Scientist: The target is a HAD family hydrolase from an unclassified Streptomyces: MSDTVAPITPITAKTRQVPRRAAFFDVGGTLVRRALWNEPGLAAYVRHAVAGDLMVLVSSSPLPVVAPLAARLGADEMLTCMRGRGKGYAARTLMREYGFDPADCSAYADEAADLALLTEVGNPVVVGDDPVLLRRARRSTWPVLGDD

The starting nanobody, numbered sequentially, is: QVQLVESGGGSVQAGGSLRLSCAASGSTLSDYLIGWFRQAPGKEREGVAALLSSSGITYYADSVKGRFTVSLDNAKNTVYLQMNSLKPEDTALYYCAAKRLFFTGDKYNFPFPYWGQGTQVTVSA

A model of the two together, with the target as the first chain:
Amino acid sequence: MSDTVAPITPITAKTRQVPRRAAFFDVGGTLVRRALWNEPGLAAYVRHAVAGDLMVLVSSSPLPVVAPLAARLGADEMLTCMRGRGKGYAARTLMREYGFDPADCSAYADEAADLALLTEVGNPVVVGDDPVLLRRARRSTWPVLGDD
Amino acid sequence: QVQLVESGGGSVQAGGSLRLSCAASGSTLSDYLIGWFRQAPGKEREGVAALLSSSGITYYADSVKGRFTVSLDNAKNTVYLQMNSLKPEDTALYYCAAKRLFFTGDKYNFPFPYWGQGTQVTVSA
Repeated sequence: MSDTVAPITPITAKTRQVPRRAAFFDVGGTLVRRALWNEPGLAAYVRHAVAGDLMVLVSSSPLPVVAPLAARLGADEMLTCMRGRGKGYAARTLMREYGFDPADCSAYADEAADLALLTEVGNPVVVGDDPVLLRRARRSTWPVLGDD
Repeated sequence: QVQLVESGGGSVQAGGSLRLSCAASGSTLSDYLIGWFRQAPGKEREGVAALLSSSGITYYADSVKGRFTVSLDNAKNTVYLQMNSLKPEDTALYYCAAKRLFFTGDKYNFPFPYWGQGTQVTVSA
């Protein structure tokens, strides 16, 4: 598994840090599959959390469905009720609100429908084996996480 | 609020082992994402290991993978970092940190709000 995110070293233990970049995680198929953790996606989630990224869940599901999962993961933000291009727009808006450079942000997703989300960030990562996403990853040199 | 206290640091020869402990009070660590961080002189602090208690998933930086192991002892409310095959480049001040898995709605209380004081590890050649 390739680690494409450089570690961020926070200031001293007694000073809280403000994140400088976001990591966007699509939920279904990326972090959870059939009510089970998707280990490669979850490992990446923990890696970004340790790096100090703003941890953002992105989902087509409404808030009451996503919120319990966000609690279990310690997520910082939720972008709910978003589909397709809407996921890309929501991620872009969040990056603007926080003043983050998209080139420094990451996104993880597993379906072709999520291509808009992946194209909004400088560090997109394909999860799983969707043929459309795999073809794009080959063309654009995007990392791919295996879920087998 | 959880308070964290590290212990177990010290001096060791290259190739040796140490076990760091992070004892928690005020809250149960099983409700947290727990991370181990280190900072060498003149360098930025880096995350080296973590445990997501809700799933059991662990993370290790490439520089320590295969040599370090993180684990949680619920009965003692303590997280351990077992460090084997130590190298001089592992010399650093080691911290444990915790982030509550329960979503609080405080989007400015991140990335890890709770930190210990640190314990020094020195590895001589």

Every structure and binding verdict here comes from computation rather than experiment.

What does S54→I/K99→Q/R100→Y do to the nanobody?

Colleague: It is predicted to impair binding greatly, and no reliable pose emerges. In the parent sequence, binder S54 hydrogen-bonds to target R72's backbone, while binder K99 bonds to target G74's backbone and forms a salt bridge with target D76. Binder R100 only grazes the target. Losing the hydroxyl or K99's charge could matter, but the swaps are confounded.

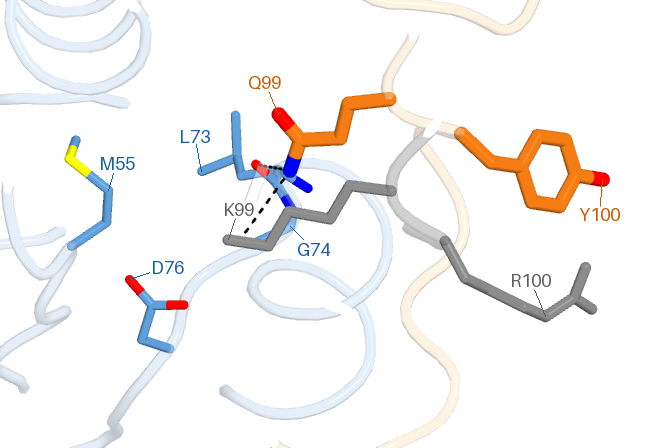
K99→Q and R100→Y near target L73, G74 and D76, with old side chains gray, new ones orange and target residues blue. These views use one predicted model apiece and draw its polar contacts as dashes; a bond that most other predictions lack is treated as absent in the text.

Scientist: What about Y59→R/L101→K/F103→L?

Colleague: That variant is far inferior by the score and lacks a dependable pose. Binder Y59 originally lies against target V46, R47 and V50, L101 against target R72 and L73, and F103 against target A71, A75, D76 and M78. Adding positive charges near target arginines while shrinking a packed ring may be unfavorable.

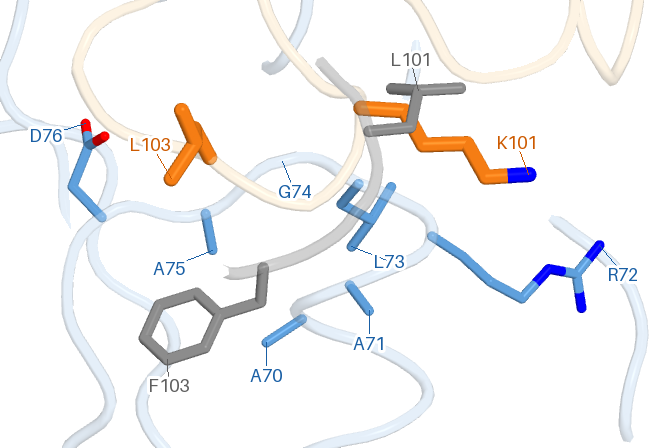
F103→L and L101→K laid onto the earlier pose, beside target A70 through D76.

Scientist: And I57→S, in CDR2?

Colleague: Predicted binding is essentially unchanged. Isoleucine rests on target E39, L42 and A43. Serine keeps L42, loses A43 and hydrogen-bonds to E39, so a polar bond seems to offset the lost packing. We keep the starting design as the parent sequence.

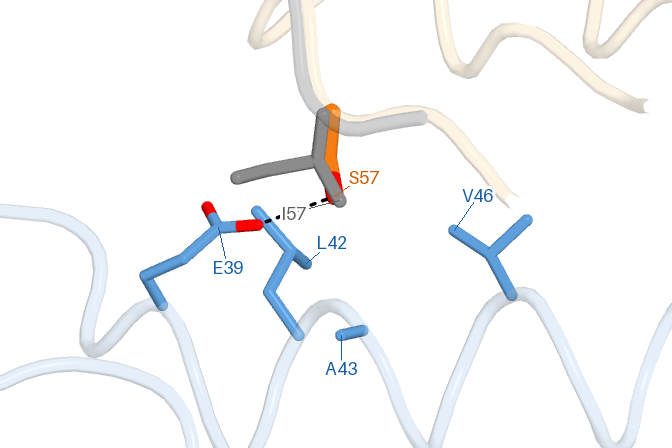
I57→S beside target E39, L42 and A43.

Scientist: How does F112→L fare?

Colleague: We expect a much weaker binder. This CDR3 phenylalanine sits against target V50, and with leucine no convincing complex forms. Both are hydrophobic, so the ring's size or flatness probably matters, perhaps also in supporting the loop.

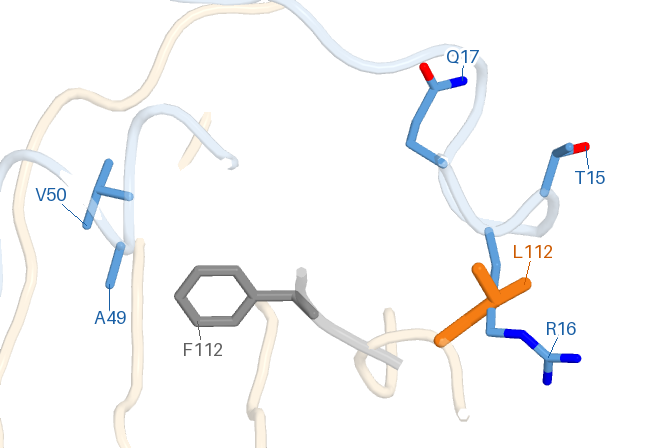
F112→L laid onto the earlier pose, near target A49 and V50.

Scientist: What happens with L101→Y?

Colleague: It is far inferior by the score, with no trustworthy pose. Leucine nestles against target R72 and L73 while its backbone bonds to target G74's. A bulkier, rigid ring may not fit where the main chains come so close.

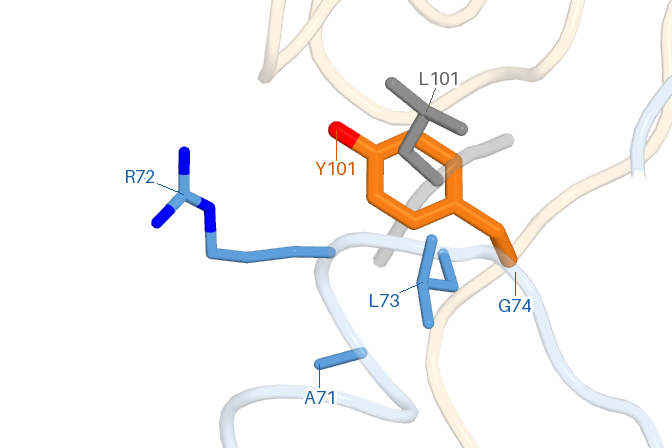
L101→Y beside target R72, L73 and G74.

Scientist: And R100→K/F102→H?

Colleague: This pair is predicted to improve binding substantially, and the variant becomes the parent sequence. Locally little changes: binder position 100 still brushes target G74, and 102 keeps its backbone hydrogen bond to target A71. Binder F103 gains target A70 and E77, while binder P111 leaves target Q17. CDR3 may seat better, though neither swap can be credited alone.

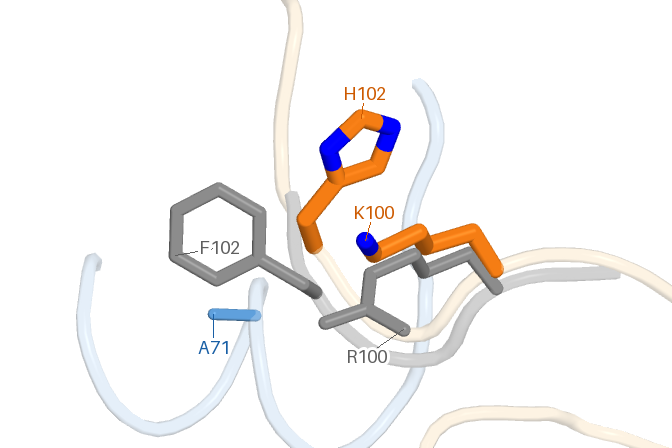
F102→H and R100→K with target A71.

Scientist: From there, what does S55→D/L101→N give?

Colleague: A much weaker binder is expected. Aspartate keeps serine's contact with target W37, adding a hydrogen bond to it and a salt bridge to target R72. But the pose shifts: binder 101 moves from target L73 to G74, binder L52 leaves target V46, and binder S54 loses its bond to R72. The new polar contacts apparently cannot make up for that.

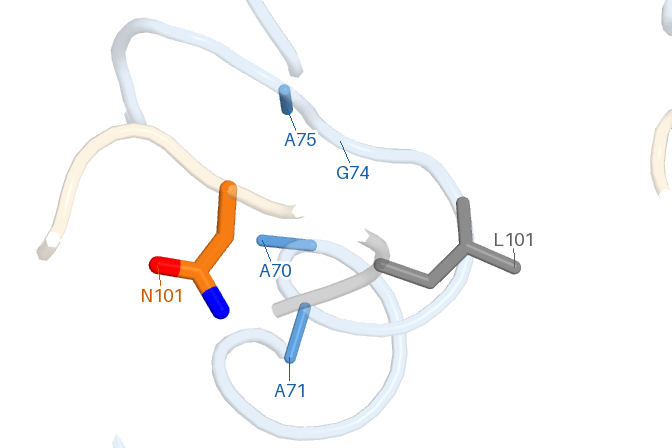
L101→N near target A71 and G74, with the old binder laid onto the new pose.

Scientist: What about F112→L on the current parent sequence?

Colleague: Again it is predicted to impair binding severely. Phenylalanine still meets target V50 here, and leucine leaves the placement uncertain. The same result on both backgrounds strengthens the case for the ring.

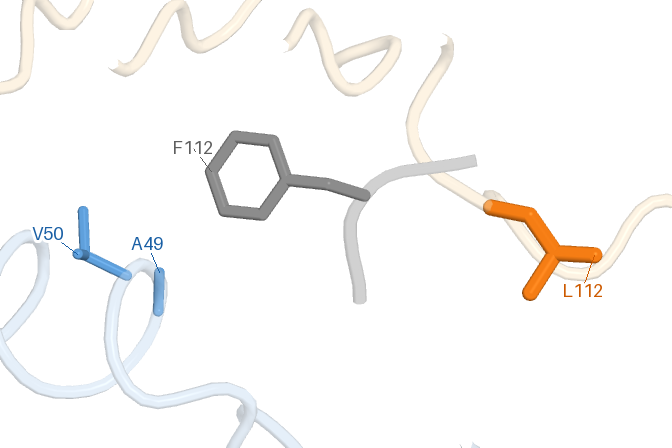
F112→L laid onto the earlier pose, beside target A49 and V50.

Scientist: And Y59→R/L101→I/F112→L?

Colleague: By the score it is far inferior, without a credible pose. The swaps alter binder residues that rest on target V46, R47, V50 and L73. Since F112→L is so damaging alone, this says little about the others.

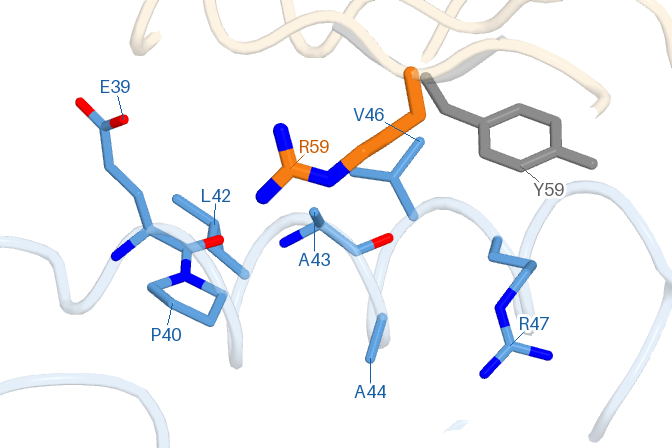
Y59→R laid onto the earlier pose, near target A43, V46 and R47.

Scientist: How does F110→T do?

Colleague: It is expected to be a weaker binder. In this parent sequence the ring leans on target R16, whereas threonine only skims target Q17. The pose moves, separating binder L101 from target L73 and framework Y95 from target I11. The bulky residue may help steady this arrangement.

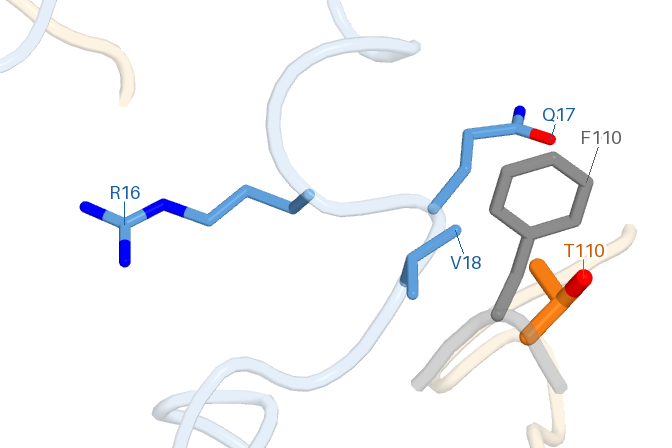
F110→T beside target R16, Q17 and V18.

Scientist: What comes of S54→T/K107→Y/F112→M?

Colleague: The combination is predicted to impair binding sharply and yields no reliable pose. Before the swaps, binder S54 bonds to target R72, K107 touches target Y98, and F112 meets target V50. Losing the ring at 112 is a plausible cause, given the leucine results, but it isn't isolated.

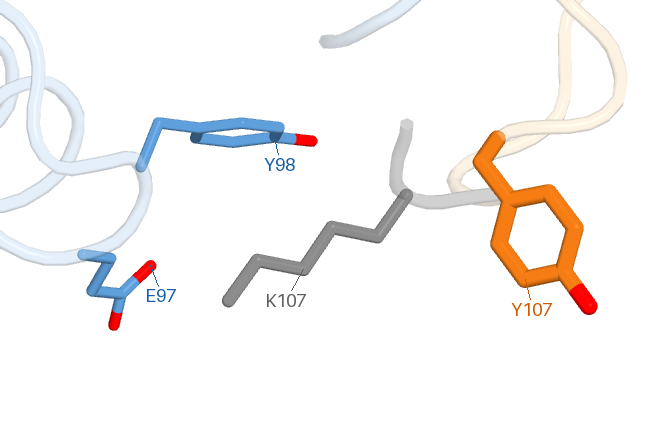
K107→Y laid onto the earlier pose, near target E97 and Y98.

Scientist: And F103→Y/K107→W?

Colleague: That is far inferior by the score. Binder F103 had covered target A70, A71 and A75 through M78, and K107 had reached target Y98. The pose shifts, and neither replacement holds a lasting contact. Tyrosine's hydroxyl may be hard to bury there, or the tryptophan may displace the loop.

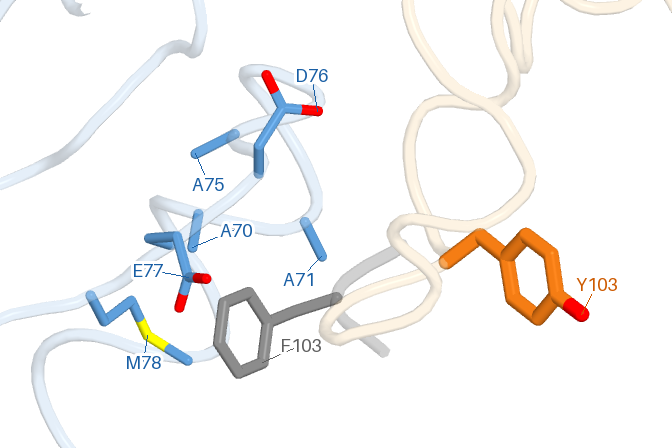
F103→Y beside target A70, A71 and A75 through M78.

Scientist: What does Y108→E do?

Colleague: It is predicted to improve binding, so we carry it forward. Tyrosine hardly touches target P19, and glutamate has no persistent target contact, though binder P111 regains target Q17. The contacts don't really explain the gain.

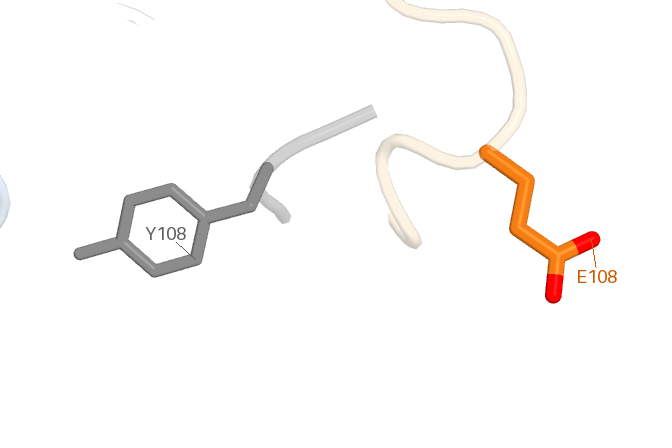
Y108→E with the old binder laid onto the new pose and no target residue close enough to draw.

Scientist: How about H102→V/N109→K/F110→I?

Colleague: We expect a stronger binder, and it becomes the parent sequence. Binder F110, which by now spreads over target Q17, P19, G52 through L54 and D76, gives way to an isoleucine that just grazes Q17. As the pose shifts, binder K109 takes over P19, L54 and D76, where asparagine had no stable contact, and hydrogen-bonds to D76's backbone. Binder P111 also gains P19, and V102 keeps the backbone bond to target A71. Lysine's long chain may stand in for the ring, though no swap is tested separately.

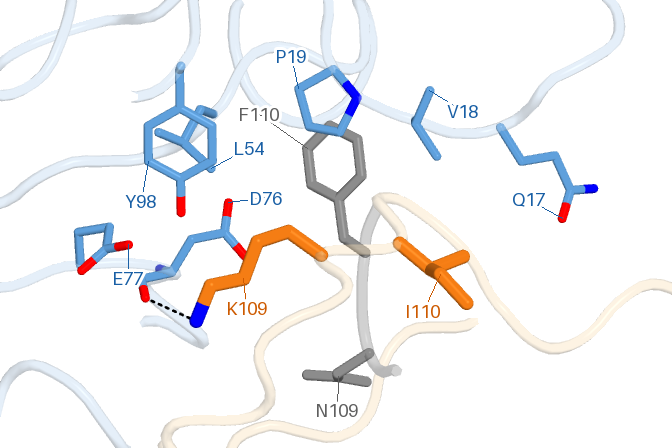
F110→I and N109→K near target Q17, P19, L54 and D76.

Scientist: Next, F103→S/I110→R?

Colleague: A far weaker binder is predicted. Arginine reaches target R16, but serine keeps none of F103's packing. Binder L101 also loses target R72 and L73, and binder V102 its bond to target A71. That suggests F103 holds its neighbors in place, although the arginine could contribute to the loss.

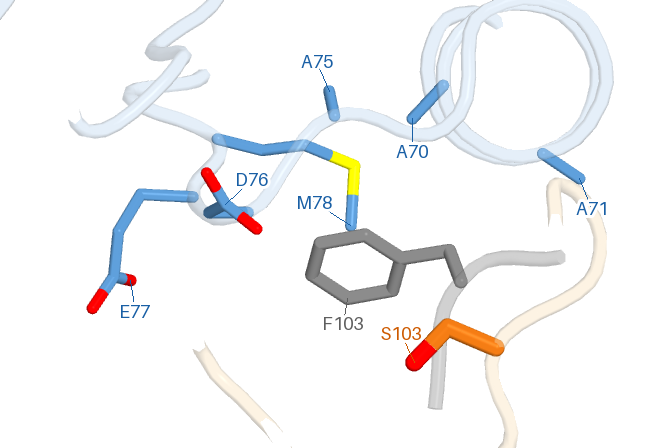
F103→S beside target A70, A71 and A75 through M78.

Scientist: And S54→T/I57→N/F103→I?

Colleague: It is inferior by the score. Threonine still bonds to target R72's backbone, and asparagine bonds to target E39 much as serine did. Isoleucine at 103 keeps target A70, A71 and M78 but misses A75 through E77. Binder L101 loses target L73 and binder V102 its backbone bond, again consistent with F103 bracing the loop.

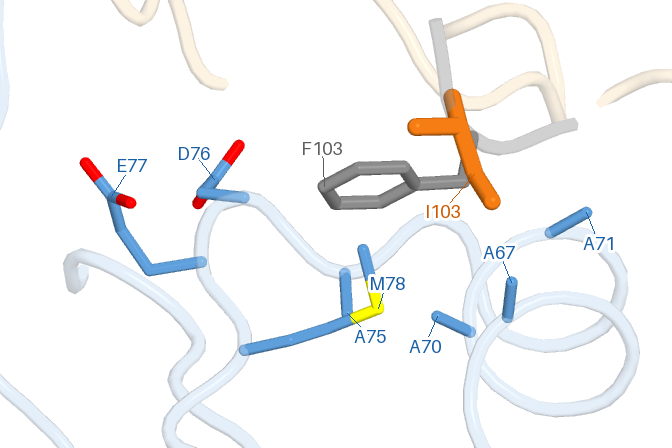
F103→I near target A70, A71 and M78.

Scientist: What about L33→W/S54→T/S55→A?

Colleague: These are predicted to impair binding heavily. In CDR1, leucine only brushes target V46 and A49, whereas tryptophan presses on both and on target Y45, and bonds to target L73's backbone. Binder T54 keeps its bonds to target R72, and A55 still touches target W37. However, binder L52 loses target L42, and binder L101 loses R72 and L73. The large ring may crowd out established contacts, though the other swaps could share the blame.

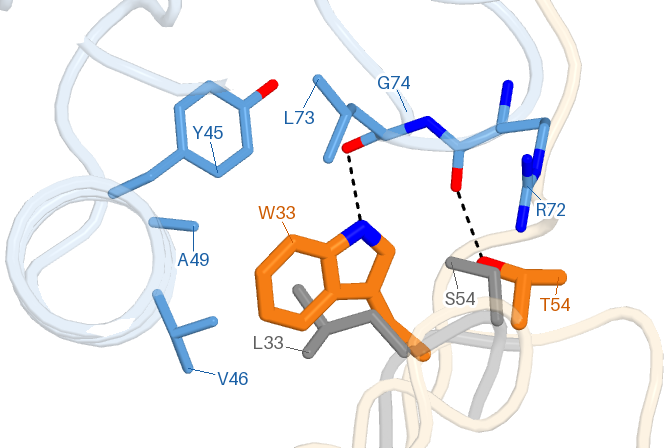
L33→W and S54→T near target Y45, V46, A49, R72 and L73.

Scientist: Which design is best overall?

Colleague: The one carrying R100→K/F102→V/Y108→E/N109→K/F110→I relative to the start, all in CDR3. It is expected to be a much stronger binder than the original, and its modelled interface is confident: QVQLVESGGGSVQAGGSLRLSCAASGSTLSDYLIGWFRQAPGKEREGVAALLSSSGITYYADSVKGRFTVSLDNAKNTVYLQMNSLKPEDTALYYCAAKKLVFTGDKEKIPFPYWGQGTQVTVSA

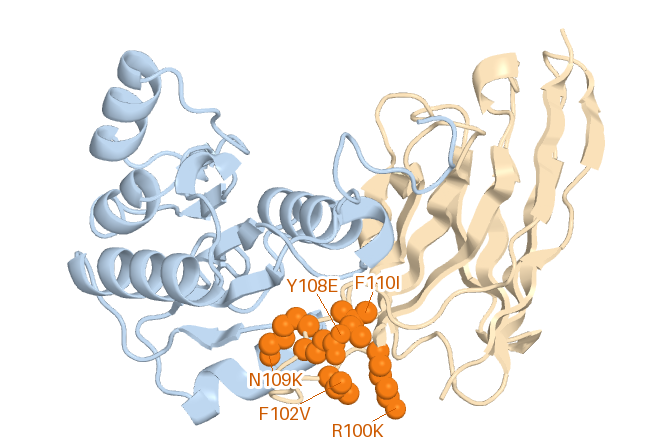
The final complex, with the target pale blue, the binder pale orange and side chains that differ from the start as orange spheres.

Scientist: So what does this target want from a binder?

Colleague: The predictions favor a hydrophobic face against the target helix running through L42, V46 and V50, supplied by binder F37, L52, Y59 and F112. The ring at 112 has the most direct support. Binder 57 accepts isoleucine or serine, and S54 provides a small hydrogen-bonding side chain for target R72's backbone.

Along target A70 through M78, they favor leucine at binder 101, a backbone bond from 102, which several side chains allow, and phenylalanine at 103. Binder K99 pairs with target D76, and K109 covers target P19, L54 and D76, accompanied by isoleucine at 110. Lysine at 100 and glutamate at 108 are retained despite little direct contact.

They argue against tyrosine at 101 and leucine at 112, and against threonine at 110 in the background tried. Replacing F103 or putting tryptophan at 33 also looks risky, though those were only tried in combination. Above all, avoid gaining new contacts at the cost of the packing around binder L101 and F103.